Reading a minibinder's interface with a universal stress protein

A lysine closes the chain of our target, a universal stress protein, placing a positive charge at the tip of its last strand. We follow a 74-residue minibinder modelled against that strand and the surface around it. Every structure and outcome here is a computed prediction, and nothing has been measured in an assay.

The target reads: MTISYQNILVAVDGSKQSEKAFSEAMAIAKQNHASLYIVSIINEVELTHSAYAFSKIYAEEKEAIELEMLKKINDAKEYGIDSIHAVVETGDPRELIGVDIPNKEQIDLIVMGATGKGAIQQALVGSTTSYIVTHAPCNVLVVK

The starting binder reads: GLKSRLVLDYDPDGNPLAALVIMDEDDNDPDNDEGEVYLFFEPAMAREFHAMKDPDALGREIGRQMAAYLEARQ

Structure prediction before any mutation:
């Protein structure tokens, strides 16, 4: 009776909860000798009145995310994880985290921080977490 | 040590949800949810939990899933 994870996805967004999720995912990945997929999603920004303003905001967000990703990769290496994959994608985080990446990389555990400050029951009101847990092909660990 | 309890619910579209809420055994403060971890089960397992009517079978399955979680992180 042993569950052995081989491919673990952790979603990171800079929040305290996502940092706790990252620590938990590293612990599980090290214990299981699993590949760790560190995923950050660039949310699409509603187009403004200026294409230039959108391009600048997007570039700034992407650069910040890539710098944070380099820190996460280094942290995972220092923690002792041998197989680290960094994923930066633009799009719908619900589909990318819950469906697309898990199917592509055969993820068998999704780890994420609790988004939104509501009670656990309120995670069920159509939030990103609710979509992911009901559509994912694997278990989802949510860290508060 | 860690303890757990099973939570059964539904999302807004009526899809069944099941999670183990995992917390520190020493945390008796009901207002403190810091450090809680929710292990949401994939949909097929969530449906199995919702369908279980035998309390002994349910308790055994909760124990089995908690043991698997502890083994995976140890």
């Amino acid at each position: 009776m042993t569950i052995s994870y081989q491919n673990i996805l952790v979603a990171v967004d800079g929040s305290k909860q996502s940092e706790k999720a990252f620590s938990e995912a590293m612990a599980i990945a090290k214990q299981n000798h699993a590949s760790l997929y560190i995923v950050s999603i660039i949310n699409e920004v509603e187009l403004t009145h200026s294409a230039y303003a959108f391009s600048k905001i997007y570039a700034e967000e992407k650069e910040a995310i890539e710098l944070e990703m380099l820190k996460k990769i280094n942290d995972a290496k220092e923690y002792g994880i041998d197989s680290i994959h960094a994923v930066v994608e633009t799009g719908d985080p619900r589909e990318l985290i819950g469906v697309d990446i898990p199917n592509k990389e055969q993820i068998d555990l999704i780890v994420m921080g609790a988004t939104g400050k509501g009670a656990i029951q309120q995670a069920l009101v159509g939030s990103t977490t609710s979509y992911i847990v009901t559509h994912a092909p694997c278990n989802v660990l949510v860290v508060k | 040590g860690l303890k757990s309890r099973l939570v059964l619910d539904y999302d807004p579209d009526g899809n069944p949800l099941a999670a183990l809420v995992i917390m520190d055994e020493d945390d008796n403060d009901p207002d403190n949810d810091e450090g809680e971890v929710y292990l949401f089960f994939e949909p097929a397992m969530a449906r199995e939990f919702h369908a279980m009517k035998d309390p002994d079978a349910l308790g055994r399955e909760i124990g089995r899933q908690m043991a698997a979680y502890l083994e995976a992180r140890q």

The binder's third strand pairs with the target's last, with Glu36, Tyr38 and Phe40 making backbone hydrogen bonds to target Lys144, Val142 and Val140. From a nearby loop, binder Asp33 forms a salt bridge with that lysine, while the binder's second helix lies against target Ile3, Tyr5 and Glu24. Each mutant is built on the running best, initially this design.

We begin with Asp33→Arg/Phe41→Arg/Gln74→Phe, which is predicted to be severely damaging. The mutant cannot be placed reliably, so its contacts are unknown. Arginine puts a positive charge where aspartate pairs with target Lys144, a plausible source of trouble, though we cannot separate it from the other swaps.

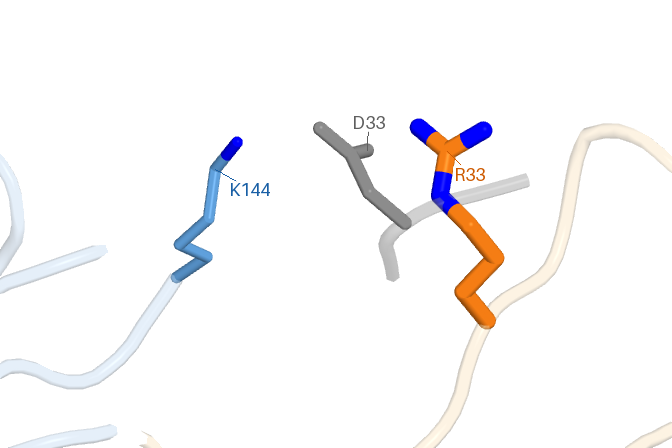
Asp33→Arg is laid onto the earlier pose, with the old side chain gray, the new one orange and target Lys144 blue. Here and below, any dashes link polar atoms that lie close in one sampled model; the text follows the consensus of the predictions, so the two can differ.

Phe40→Val is predicted to be tolerated, with no real gain. On the third strand, phenylalanine touches target Ile120, Val133, Val140 and Val142. Valine reaches only Val133 and Val140 but keeps the backbone bond, suggesting that a smaller hydrophobic group suffices. We keep the starting design.

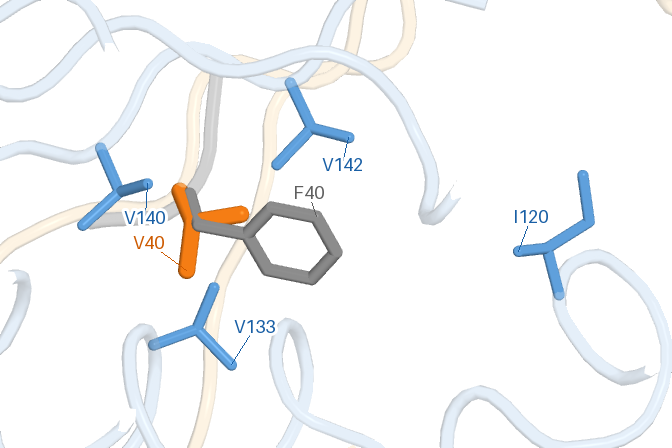
Phe40→Val is shown with target Ile120, Val133, Val140 and Val142.

With Asn15→Thr/Ala67→Phe, predicted affinity holds about level, and neither swap is kept. On the second strand, threonine only grazes target Thr134, where asparagine rests against it. Position 67, in the second helix, finds no lasting partner with either side chain.

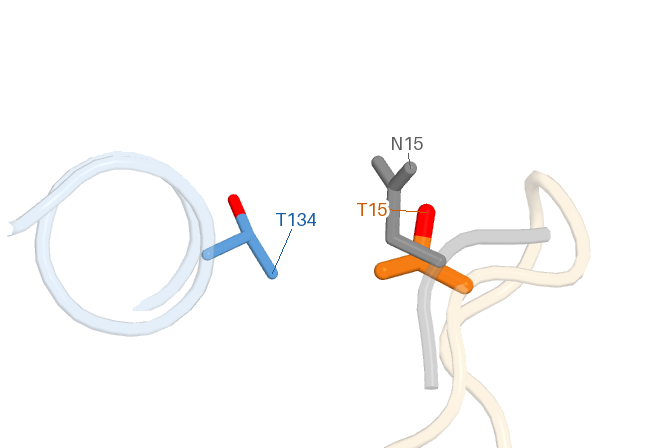
Asn15→Thr is shown beside target Thr134.

Asp11→Glu/Tyr38→Leu/Phe40→Asn is expected to hurt badly. The original residues lie against target Thr134, Lys144 and the hydrophobic patch around Val133, respectively, and the mutant yields no trustworthy pose. Polar asparagine probably suits that patch poorly, but any of the three swaps could contribute.

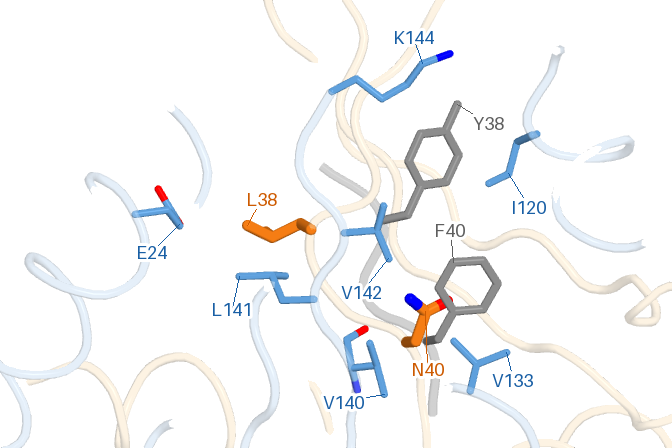
Tyr38→Leu/Phe40→Asn is laid onto the earlier pose, near target Val133, Val140, Val142 and Lys144.

Glu71→Lys leaves predicted binding much the same and is set aside. Near the end of the second helix, glutamate only brushes target Met1, Thr2 and Gln31, and lysine only brushes Gln31. Such loose contact may be why reversing the charge matters so little in this design.

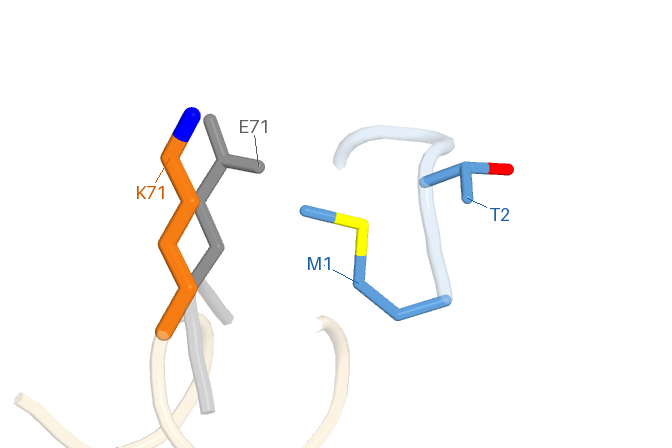
Glu71→Lys is shown with target Met1 and Thr2.

For Asp9→Ala/Asp33→His/Tyr38→Thr, predicted affinity falls steeply. The binder shifts, and target Lys144 loses both its salt bridge to Asp33 and its packing against Tyr38, although threonine preserves the backbone bond to target Val142. Binder position 9 gives up only a faint contact, so the losses around the lysine seem the likelier cause.

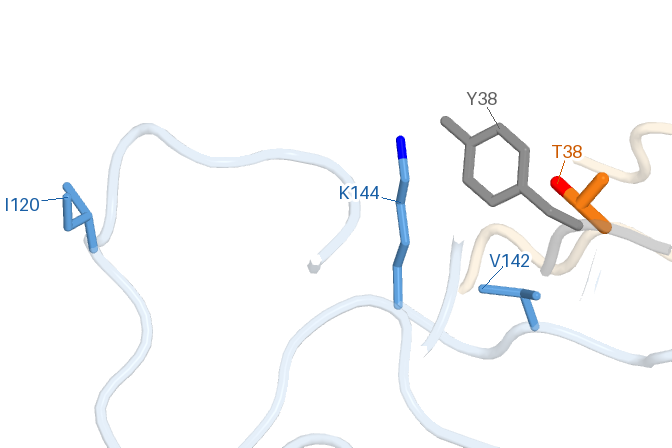
Tyr38→Thr is shown with target Ile120, Val142 and Lys144.

The mutant Glu36→Arg/Val37→Met is predicted to bind more tightly and becomes the running best. On the third strand, position 36 makes the same backbone bond to target Lys144 as before. Its neighbor changes partners: valine touches target Leu141, whereas methionine reaches Glu24 and Val143. That longer, flexible side chain may fill the space between the target's helix and strand, though the swaps are not tested separately. Binder Asp33 also gains a hydrogen bond to the backbone of target Gly118.

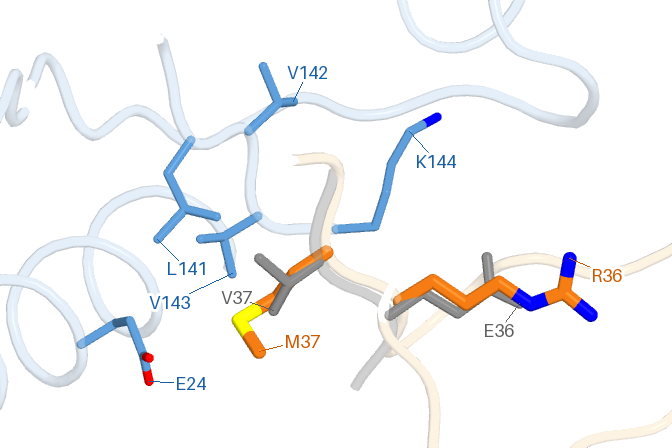
Glu36→Arg/Val37→Met is shown with target Glu24, Leu141, Val143 and Lys144.

Gly35→Glu is predicted to be damaging. At the start of the third strand, glycine bonds to the backbone of target Lys144, and glutamate trades that bond for a salt bridge with target Lys20. Strand pairing appears to be worth more here than the new charge pair.

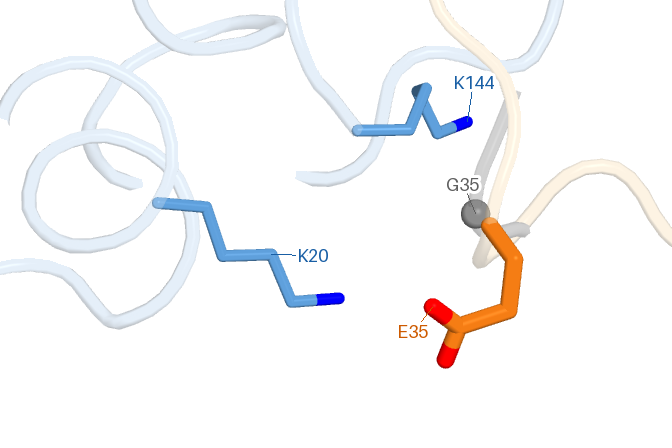
Gly35→Glu is shown with target Lys20 and Lys144.

With Asp9→Glu/Tyr10→Lys/Met37→Ala, predicted affinity falls. Alanine hardly reaches the target's strand and loses methionine's packing against Glu24 and Val143. Binder position 10 also loses its backbone hydrogen bond to target Gln121, position 9 leaves target Ile120, and the Asp33 salt bridge disappears, so the cost may be shared.

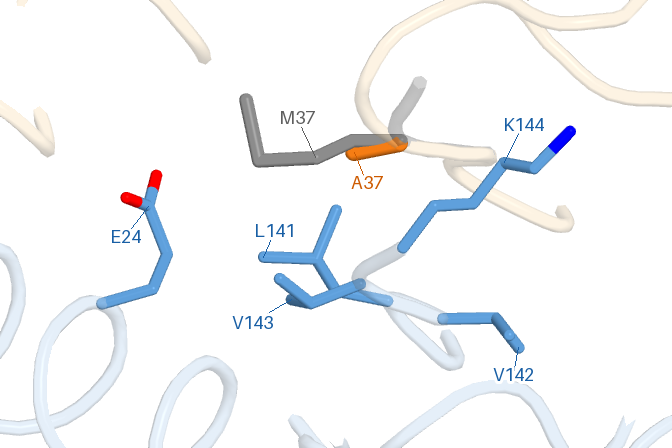
Met37→Ala is shown with target Glu24 and the strand from Leu141 to Lys144.

Gly35→Trp/Met37→Trp is expected to hurt. Both rings find target surface, the first at Ala114 and Lys144, the second at Glu24, Leu141 and Val143. Yet position 35 again loses its backbone bond, and contacts with target Gly118, Ile120 and Gln121 drop away. The added bulk may keep the binder from seating well.

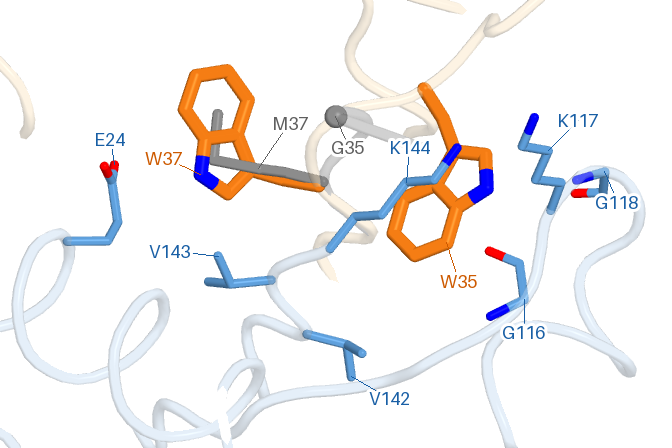
Gly35→Trp/Met37→Trp is shown near target Glu24, Gly118, Val143 and Lys144, with the old binder laid onto the new pose.

The mutant Asp33→Lys is predicted to bind more weakly. Aspartate holds both Gly118 and Lys144 of the target, while lysine holds nothing steadily. Binder Glu34 takes over the salt bridge, but Gly35 loses its backbone bond. This single swap supports the inference that the loop needs its negative charge at position 33.

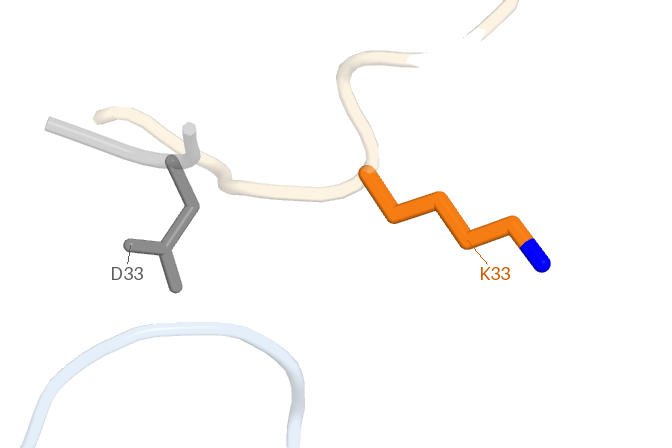
Asp33→Lys is shown with the old binder laid onto the new pose and no target residue close enough to draw.

Leu39→Phe/Phe40→Tyr/Tyr69→Val is predicted to be advantageous, and all three swaps join the running best. On the third strand, Phe39 keeps leucine's contact with target Leu141 and adds Leu109 and Asn139. Binder Tyr40 retains target Val133, Val142 and the backbone bond, but leaves Ile120 and Leu124. In the second helix, position 69 exchanges target Glu24 and Leu141 for Tyr5 and Ile28, and binder Arg64 gains a backbone bond to target Ile3. Better hydrophobic packing is a reasonable explanation, though no single swap can claim it.

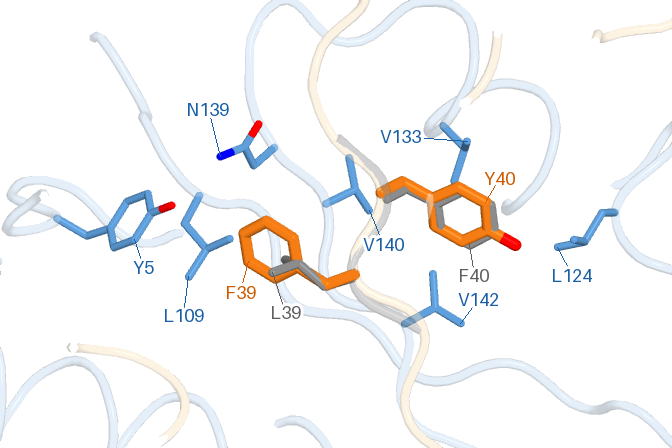
Leu39→Phe/Phe40→Tyr is shown with target Tyr5, Leu109, Val133, Asn139 and Val142.

Glu71→Phe lowers predicted affinity. In this running best, the glutamate leans on target Gln31 and hydrogen-bonds to it. Phenylalanine cannot supply that side-chain bond and scarcely meets the glutamine. Lysine was tolerated here when the contact was faint, so the position's value seems to depend on how the helix sits.

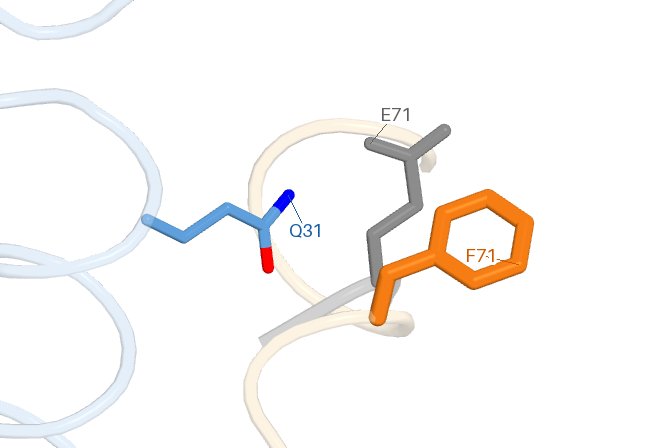
Glu71→Phe is shown beside target Gln31.

Arg36→Ala/Gln65→Arg/Arg73→His is predicted to be tolerated, leaving the running best unchanged. Alanine keeps the backbone bond to target Lys144, suggesting that position 36 works mainly through its main chain. Arg65 loses glutamine's hydrogen bond to target Asn139 but still meets Ile3 and Tyr5. In the binder's tail, His73 replaces the salt bridge to target Glu24 with a hydrogen bond.

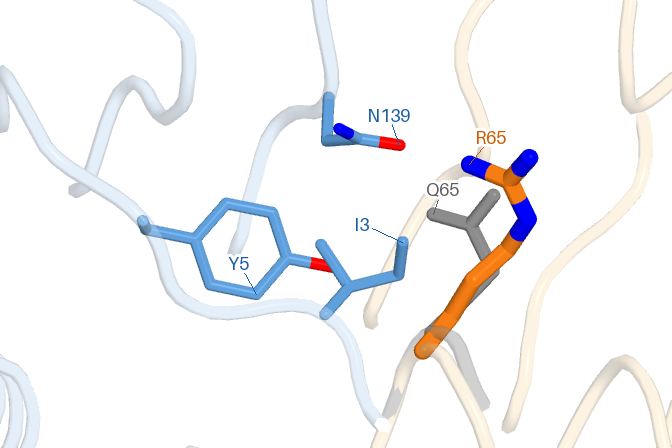
Gln65→Arg is shown with target Ile3, Tyr5 and Asn139.

With Met37→Asp/Arg64→Lys/Glu71→Ser, predicted affinity falls sharply. Aspartate still touches target Val143, but brings a negative charge close to target Glu24, where methionine offers a neutral surface. Repulsion is a likely contributor. Binder Lys64 also keeps only its backbone bond to target Ile3, and Ser71 loses the hydrogen bond to target Gln31.

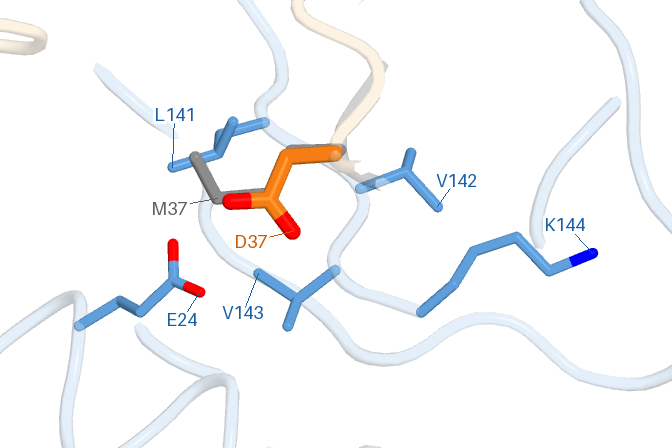
Met37→Asp is shown with target Glu24, Leu141 and Val143.

Gly63→Leu is expected to hurt. This second-helix glycine just skims target Thr2, and leucine makes no stable contact, so local contacts do not explain the result. The effect may be indirect: among several gains and losses elsewhere, binder Asp33 stops packing against target Lys144.

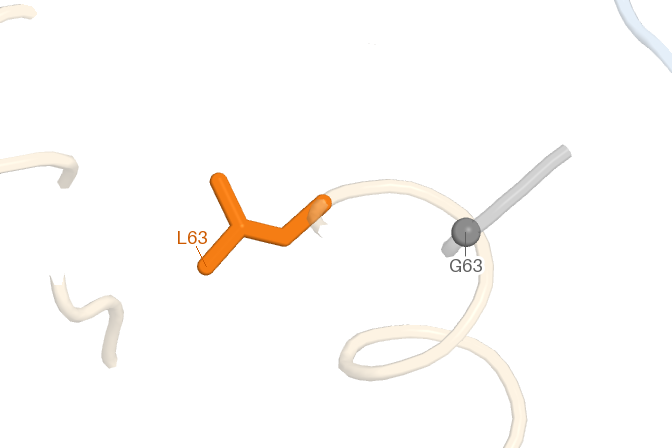
Gly63→Leu is shown with the old binder laid onto the new pose and no target residue near enough to draw.

With Val69→Met, predicted affinity rises, and the swap is kept. Valine sits against target Tyr5 and Ile28, whereas methionine extends to Ile3, Gln31 and Asn32. Binder Phe39, Leu58 and Ile62 gain contacts with target Tyr5, Met1 and Ile3, respectively, although Phe39 leaves target Leu109 and Met37 leaves target Leu141. The flexible side chain may let the second helix settle more fully against the target's first residues.

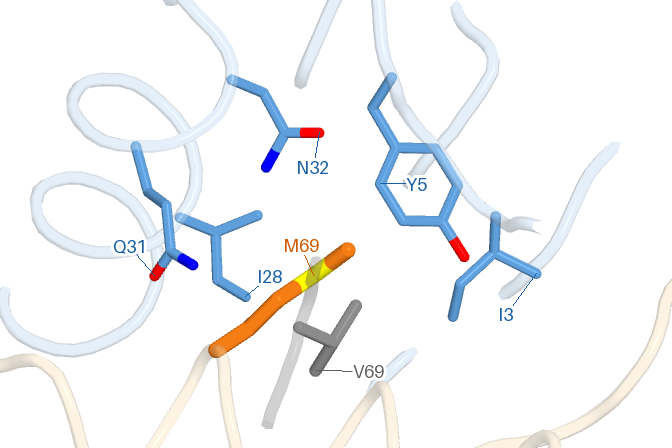
Val69→Met is shown with target Ile3, Tyr5, Ile28, Gln31 and Asn32.

That mutant is the best of the series. It carries Glu36→Arg/Val37→Met/Leu39→Phe/Phe40→Tyr/Tyr69→Met relative to the start and is predicted to bind far more tightly.

Its sequence reads: GLKSRLVLDYDPDGNPLAALVIMDEDDNDPDNDEGRMYFYFEPAMAREFHAMKDPDALGREIGRQMAAMLEARQ

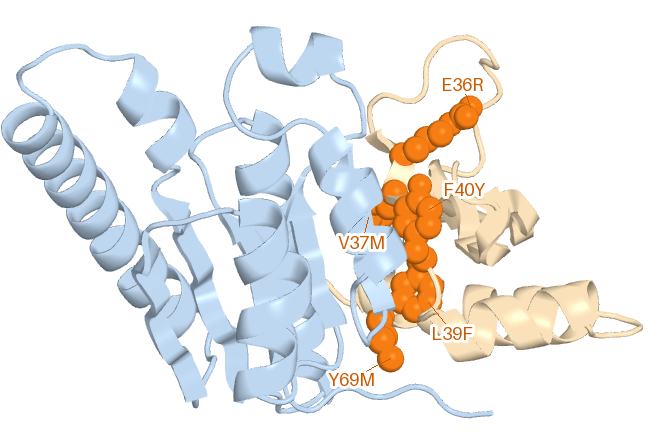
The whole final complex shows the target in pale blue and the binder in pale orange, with side chains that differ from the start as orange spheres.

So what does this target want? The predictions favor a binder strand that pairs with target Val140, Val142 and Lys144 through the backbones of positions 35, 36, 38 and 40. Around the terminal lysine, they favor aspartate at binder position 33, glycine at 35 and probably tyrosine at 38, while the side chain at 36 appears freer to vary.

They also favor hydrophobic packing along that strand: methionine at 37 against target Glu24 and Val143, probably an aromatic ring at 39 over target Leu141, and valine or an aromatic residue at 40 against target Val133. On the second helix, methionine at 69 is preferred to valine, with nonpolar neighbors covering target Met1 and Ile3, and glutamate at 71 is worth keeping where it can reach target Gln31.

The same predictions argue against a positive charge at binder position 33, a large side chain at 35, leucine at 63 and phenylalanine at 71. With less certainty, since those swaps come in groups, they also discourage a tiny, very bulky or acidic residue at 37 and a small polar one at 40.